Engineer: What surface of the target does this nanobody cover?

Analyst: A largely helical face of a lysozyme inhibitor LprI family protein from Acinetobacter baumannii, where charged side chains surround hydrophobic ones. All structures and binding changes here are computed, not measured.

Engineer: The target sequence is: MNECYKKEVQKSDKKIMQVYTNYKNTLSANEQKNLLEVQRSWISYKMKQCNFEVASYGTIAGQLHAQCMINMNNRRINELKYMQDCGLESSSNFCMNYRPA

The starting nanobody is: QVQLVESGGGLVQAGGSLRLSCAASGFTFDTAYFWWYRQAPGKEREWVAAILGSGGTTWYADSVKGRFTISRDNAKNTVYLQMNSLKPEDTAVYYCNVLALGLGGLGGDYWGQGTQVTVSA

In silico complex, binder last:
């Protein structure tokens, strides 16, 4: 059971890194540096949030933590894809103001 | 308490190799995300490599891709940076960094003291 969830987190980490890399590759060198700082800050937030959510649980905390990590990765994947699509449309910064929920 | 202890630095000629180690304790190693950073004299600290999760998803700065390999040994709670084809430009203090569960919500971003790597021409 625990090994299964570890493999699911690994797959999720690979997917978000692929999505991040796809977006990064559309950006200038300065933008890539800034995106790395943003993404690292987001990873820190994710870790703290998921640790907070499972702090009171005992033996099932590992499973719940993995679920939290995967769910947060999926939401971030959607955000990264949205930002890439907005940048490729390039005629307006306006689309960043209408971020999906 | 979270502790990171780097080792393996030293003086090496250009073209040589070094393997850095980062021994970690005081947190759940398997789900922690590790970074290597470096700082050359007079320059800003720069990111070098990352290894995410227990499955070892890896990511590298363009300046070291193909020459450096980050890895982890979960049984030893240790992260490694294998540095091959070293150049004088790689001279820096190398830092291990972890984003991990801290004690009582105080954790998340911990740094080692660093290990010096010097690459002579």
């Amino acid at each position: 059971m625990n090994e299964c969830y570890k493999k699911e987190v690994q797959k999720s980490d690979k997917k978000i890194m692929q999505v991040y890399t796809n977006y990064k590759n559309t950006l200038s060198a300065n933008e890539q540096k800034n995106l790395l700082e943003v993404q690292r800050s987001w990873i820190s937030y994710k870790m703290k949030q998921c640790n907070f959510e499972v702090a009171s649980y005992g033996t099932i905390a590992g499973q719940l933590h993995a679920q939290c990590m995967i769910n947060m990765n999926n939401r971030r994947i959607n955000e990264l894809k949205y930002m890439q699509d907005c940048g490729l449309e390039s005629s307006s910064n306006f689309c960043m103001n209408y971020r999906p929920a | 308490q979270v502790q990171l202890v780097e080792s393996g630095g030293g003086l090496v000629q250009a073209g040589g190799s070094l393997r850095l180690s980062c021994a970690a304790s005081g947190f759940t190693f398997d789900t922690a995300y590790f970074w290597w950073y470096r700082q050359a004299p007079g320059k800003e600290r720069e990111w070098v490599a990352a290894i995410l999760g227990s499955g070892g998803t890896t990511w590298y700065a363009d300046s070291v891709k193909g020459r450096f390999t980050i890895s982890r040994d979960n049984a030893k709670n240790t992260v490694y940076l294998q540095m091959n084809s070293l150049k004088p430009e790689d001279t820096a203090v190398y830092y291990c960094n972890v984003l991990a569960l801290g004690l009582g919500g105080l954790g998340g971003d911990y740094w080692g003291q660093g290990t010096q790597v010097t690459v002579s021409a």

Numbering is sequential along each chain, without an antibody scheme. How do they meet?

Analyst: The binder's Y33, in CDR1, hydrogen-bonds to the target's D13 and K46. Its W35, Y37, W47 and W59 cover target residues M17, Y20, L36, R40 and I43, while CDR3 reaches S44 and N51. Each trial mutates the binder and is compared with the baseline, the best design so far.

Engineer: The first trial is S54Y in CDR2, where serine hydrogen-bonds to the target's Q10. What happens?

Analyst: It comes out ahead in the prediction and becomes the baseline. Y54 bonds to Q10 through its backbone and lies against target K6 and V9, probably burying nonpolar surface that serine cannot reach.

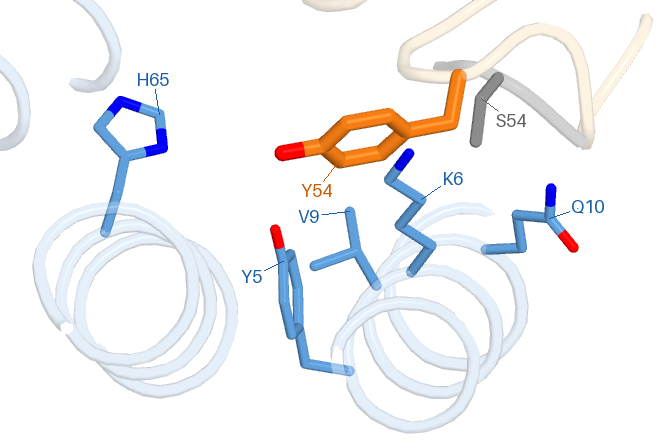
S54Y near target K6, V9 and Q10, with the old side chain gray, the new orange and the target blue. Only one of the repeated predictions is pictured each time, with dashes for its possible hydrogen bonds; the description keeps to bonds found in a majority of the models.

Engineer: What about Y33F with T57S? Besides its hydrogen bonds, Y33 touches target I43, M47 and M69. T57, in CDR2, meets D13, K14 and the Q10 backbone.

Analyst: That is a far poorer predicted binder. F33 keeps M47 and M69 but has no hydroxyl for D13 and K46, and S57 only grazes the target. Either loss could be responsible.

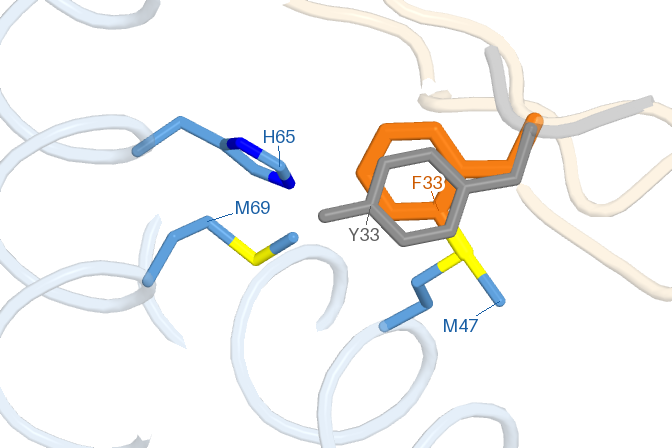
Y33F near target M47, H65 and M69, with the old binder overlaid on the new pose.

Engineer: And Y54V with G107F? Y54 covers target K6 and V9, while G107, in CDR3, brushes K48.

Analyst: The pair falls behind in the prediction. F107 gains target S44, M47 and K48, but V54 holds only K6, and the binder's Y33 loses its D13 bond. The added contacts apparently don't compensate.

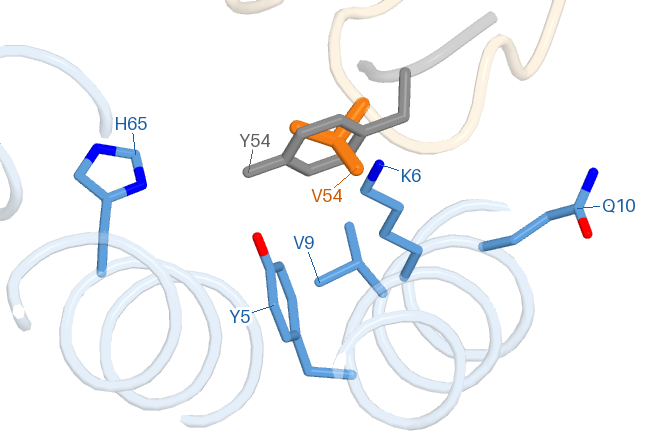
Y54V near target K6, V9 and Q10.

Engineer: Suppose Y54D and T57D replace the ring on target K6 and V9 and the threonine beside D13.

Analyst: They are predicted to destabilize the complex greatly, and no reliable binding arrangement emerges. Losing the ring and placing a carboxylate near the acidic D13 are both plausible causes.

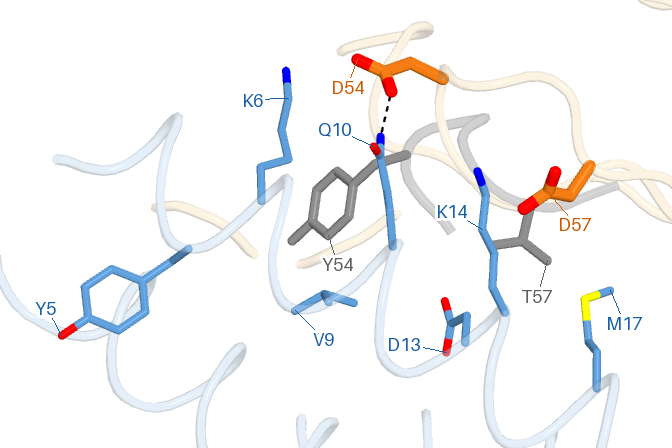
Y54D and T57D near target K6, V9, D13 and K14.

Engineer: How does Y54V, again removing that ring, fare with L101V? L101, in CDR3, rests against target N51.

Analyst: This is a poorer predicted binder. V54 reaches K6 and V9 without the Q10 bond, and V101 only skims M47 and N51. Both valine trials suggest a preference for tyrosine at 54, though neither isolates it.

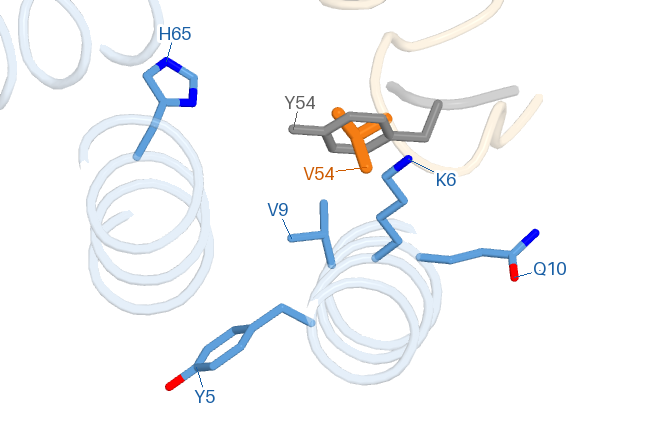
Y54V beside target K6, V9 and Q10.

Engineer: Next is T57D with G108R. T57 bonds to the target's Q10 backbone, and G108, in CDR3, grazes K48.

Analyst: It comes out behind in the prediction. D57 hardly reaches K14, R108 finds no lasting partner, and the binder moves, losing its Y37 and N97 bonds to target R40. Repulsion between D57 and target D13 may contribute.

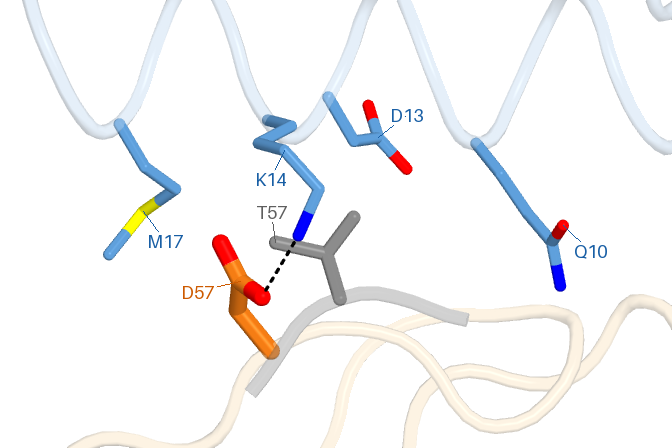
T57D near target Q10, D13 and K14.

Engineer: What does T57R do alone, at that same spot against target D13 and K14?

Analyst: It gives a much poorer predicted binder, with no dependable placement. Arginine could pair with D13 in principle, but may be too long for the site or repelled by K14.

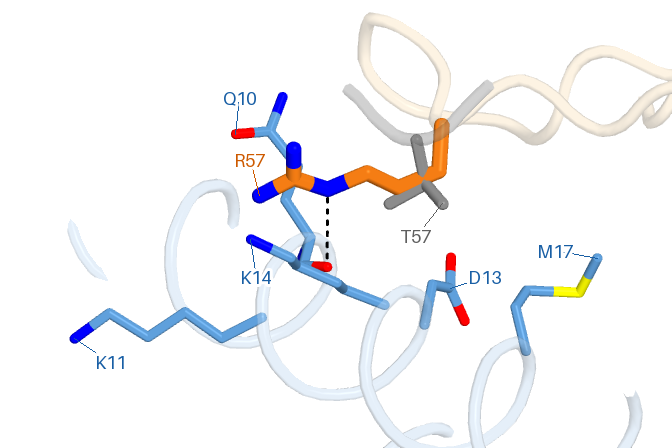
T57R near target D13, K14 and M17.

Engineer: Consider T31I, Y54I and N97R. T31, in CDR1, brushes target M47, Y54 covers K6 and V9, and N97, in CDR3, hydrogen-bonds to R40.

Analyst: Together they land far behind in the prediction, and the binder's position is uncertain. R97 would face another positive charge in R40, a plausible penalty, but the three effects can't be separated.

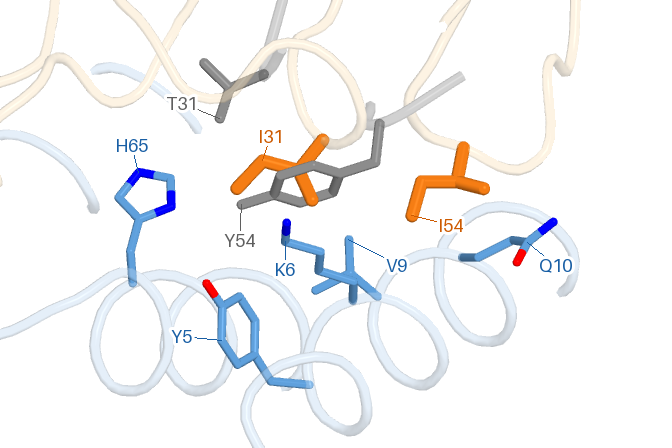
Y54I and T31I near target K6, V9 and H65.

Engineer: What about T31Y, L99Q and G108P? T31 and G108 lightly touch target M47 and K48 respectively, and L99, in CDR3, sits against I43.

Analyst: The set is predicted to destabilize the complex. Y31 still only grazes M47, and P108 makes no consistent contact. Q99 meets S44 and bonds to the R40 backbone, but the binder's Y33 loses its D13 bond. That exchange may be unfavorable.

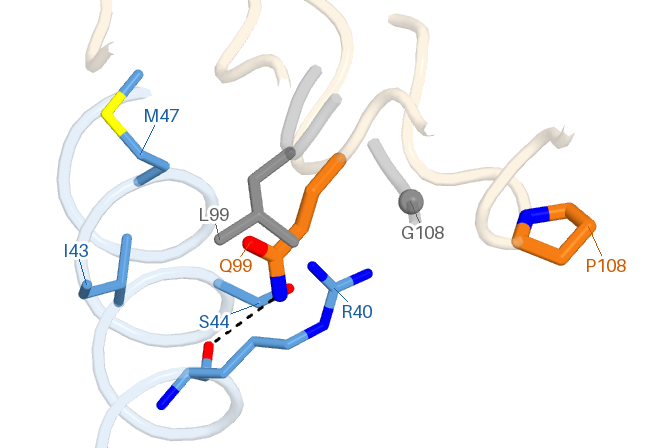
L99Q and G108P near target R40, I43 and S44.

Engineer: Now T28D in CDR1 and L103Y in CDR3. Neither original residue has a persistent target contact.

Analyst: This is a better predicted binder, and both mutations join the baseline. Neither new residue makes a lasting contact either. The binder's Y54 adds packing with target Q10 and its Y37 loses packing with R40, which doesn't really explain the gain.

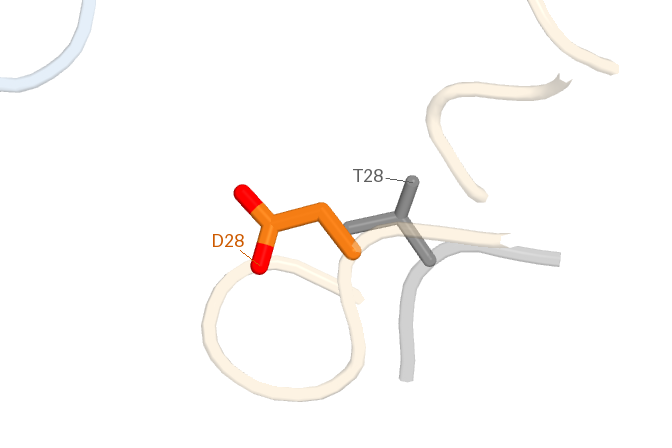
T28D, with no target residue close enough to draw.

Engineer: And Y54N alone? The tyrosine now lies along target K6, V9 and Q10.

Analyst: The predicted destabilization is large. N54 makes only glancing contact with K6 and Q10. This single mutation supports the inference that the shelf needs a broad ring, which smaller side chains can't replace.

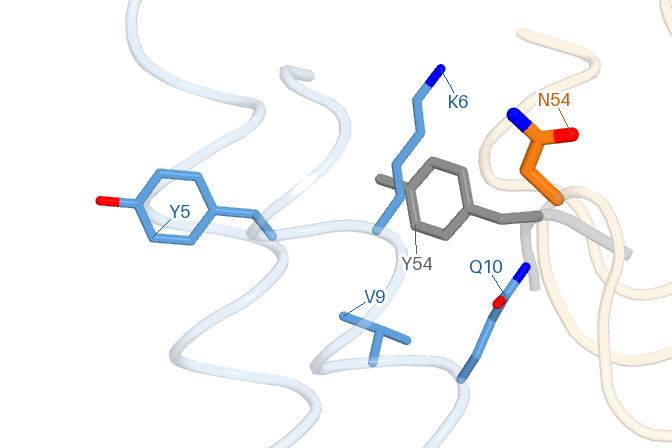
Y54N near target K6, V9 and Q10.

Engineer: Take T31Y, T57I and L101G. T31 skims target M47, T57 touches D13, M17 and the K14 backbone, and L101 leans on N51.

Analyst: They come out ahead in the prediction, and all three enter the baseline. The binder resettles, with Y31 against target Y5, K6, V9 and H65, hydrogen-bonding to H65 and the A66 backbone. I57 covers D13, K14 and M17, G101 makes only faint contacts, and the binder's D28 takes over the K6 salt bridge from its D30. Y31 found no such site earlier, so its fit probably depends on the accompanying mutations.

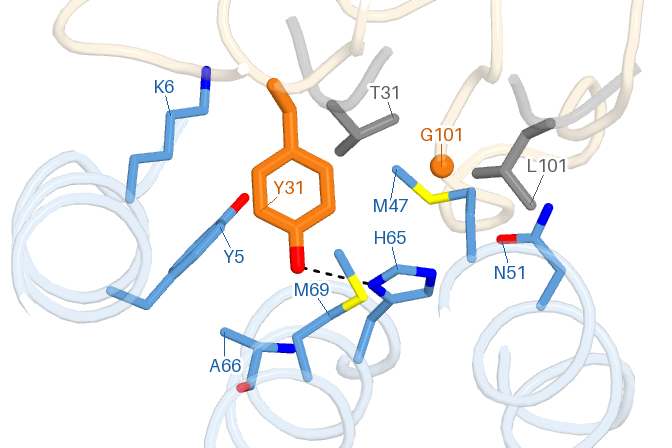
T31Y and L101G near target Y5, N51, H65 and A66.

Engineer: What follows from Y31D with Y33I? Those tyrosines bond to target H65 and A66, and to D13 and K46, respectively.

Analyst: A poorer predicted binder. D31 just brushes M47 and H65, and I33 keeps only M47. Both side chains are probably too short to fill the tyrosine sites.

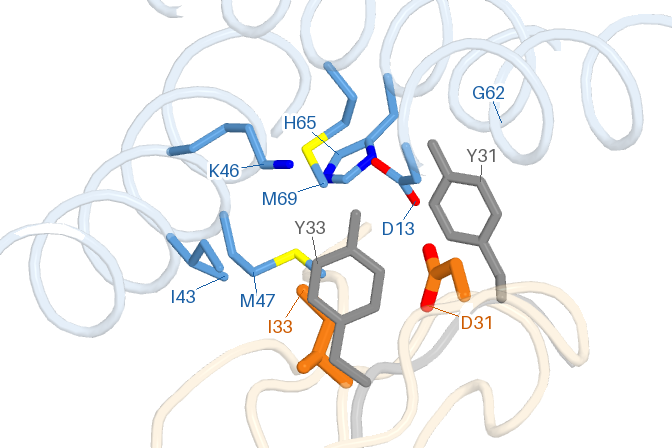
Y33I and Y31D near target D13, K46, M47 and H65.

Engineer: And Y33K with G107N? Y33 lies among target I43, K46, M47 and M69, while G107 now grazes N51.

Analyst: They fall far behind in the prediction, without a trustworthy docked position. Lysine would bring positive charge beside K46 and remove the ring from a greasy patch, though N107 may share the blame.

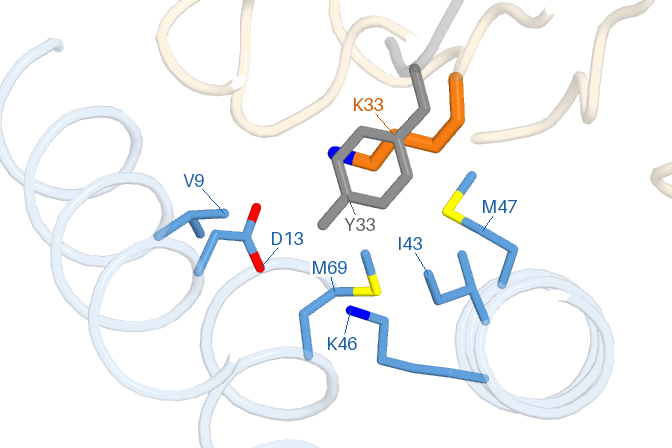
Y33K near target D13, I43, K46 and M69.

Engineer: How about D28S and Y31F? D28 pairs with target K6, and Y31 bonds to H65 and the A66 backbone.

Analyst: These are predicted to destabilize the complex. F31 keeps Y5, K6 and V9 but loses both hydrogen bonds. S28 drops its contact, though the binder's D30 recovers the K6 bridge, and its D109 loses a bridge to K48. The missing hydroxyl is a plausible, unisolated cause.

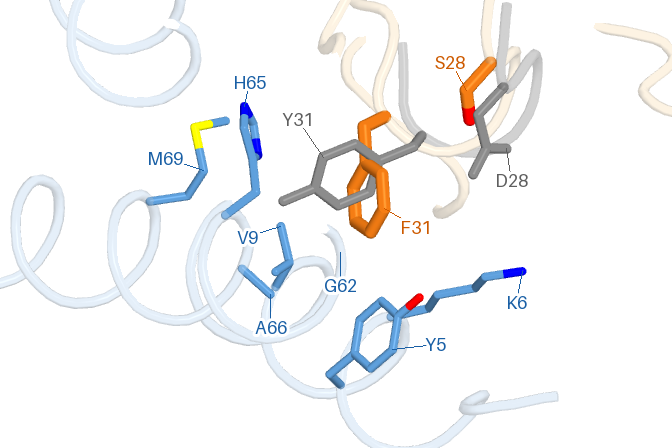
Y31F and D28S near target K6, H65 and A66.

Engineer: Then Y33D, G55Y and I57E? Y33 links target D13 and K46, G55 in CDR2 bonds to Q10 through its backbone, and I57 covers D13, K14 and M17.

Analyst: That design is a far poorer predicted binder. Y55 adds K6 contact and E57 keeps the isoleucine's neighbors, but D33 scarcely reaches I43 and M47, and the binder's Y31 loses its hydrogen bonds. Two new acids near target D13 could compound the lost packing.

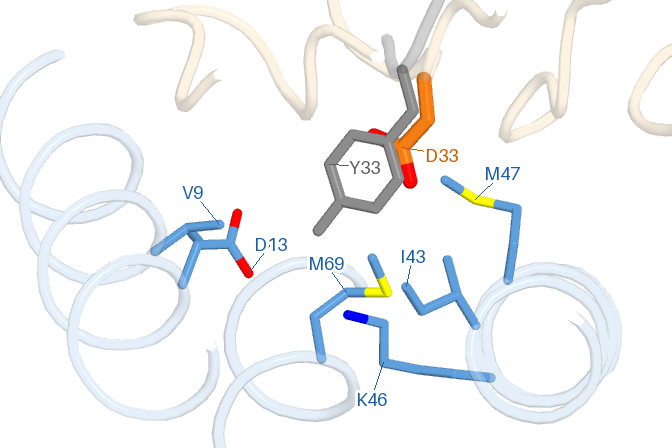
Y33D near target D13, I43, K46 and M47.

Engineer: What does L99Y do? The leucine sits against target S44 and M47.

Analyst: It comes out far behind in the prediction, with no credible pose. The ring may be too bulky for that space against the helix.

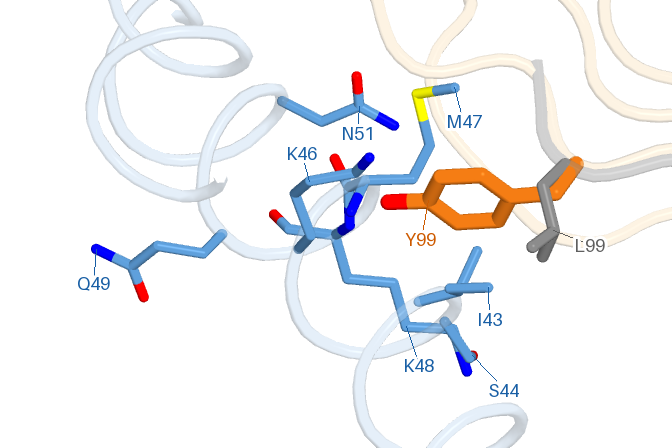
L99Y near target S44 and M47, with the variant overlaid on the earlier design's pose.

Engineer: Which design is best overall?

Analyst: The one carrying T28D, T31Y, S54Y, T57I, L101G and L103Y. It is a far better predicted binder than the start, with a moderately confident interface.

Its sequence is: QVQLVESGGGLVQAGGSLRLSCAASGFDFDYAYFWWYRQAPGKEREWVAAILGYGGITWYADSVKGRFTISRDNAKNTVYLQMNSLKPEDTAVYYCNVLAGGYGGLGGDYWGQGTQVTVSA

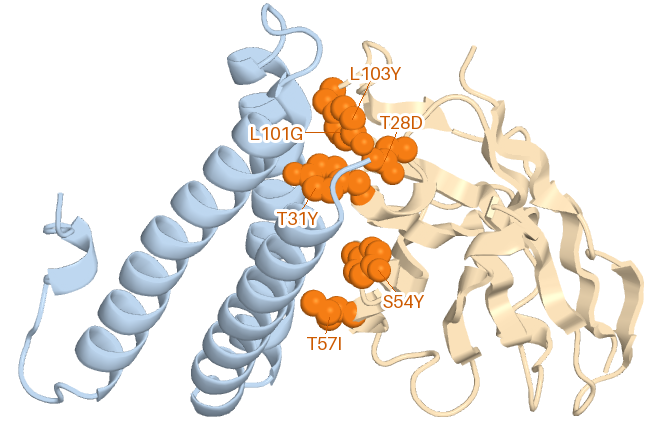
The final complex, with the target pale blue, the binder pale orange and the changed side chains as orange spheres.

Engineer: So what does this target want from a binder?

Analyst: The predictions favor three tyrosines: binder Y33, joining target D13 and K46 above a hydrophobic patch; Y31, reaching H65 and A66; and Y54, lying along K6. Only Y54 is tested through single mutations. They also favor a compact, uncharged residue such as isoleucine at 57 and leucine at 99.

Around these, the binder's W35, Y37, W47 and W59 cover the R40 region, and its acidic D28 and D109 pair with target K6 and K48. In the final model, the CDR3 backbone bonds to target N51, and binder Y103 reaches Y5, A61 and G62.

The predictions argue against shrinking the three tyrosines, removing the hydroxyl at 31 or 33, placing a charge at 33 or 57, or putting a large ring at 99.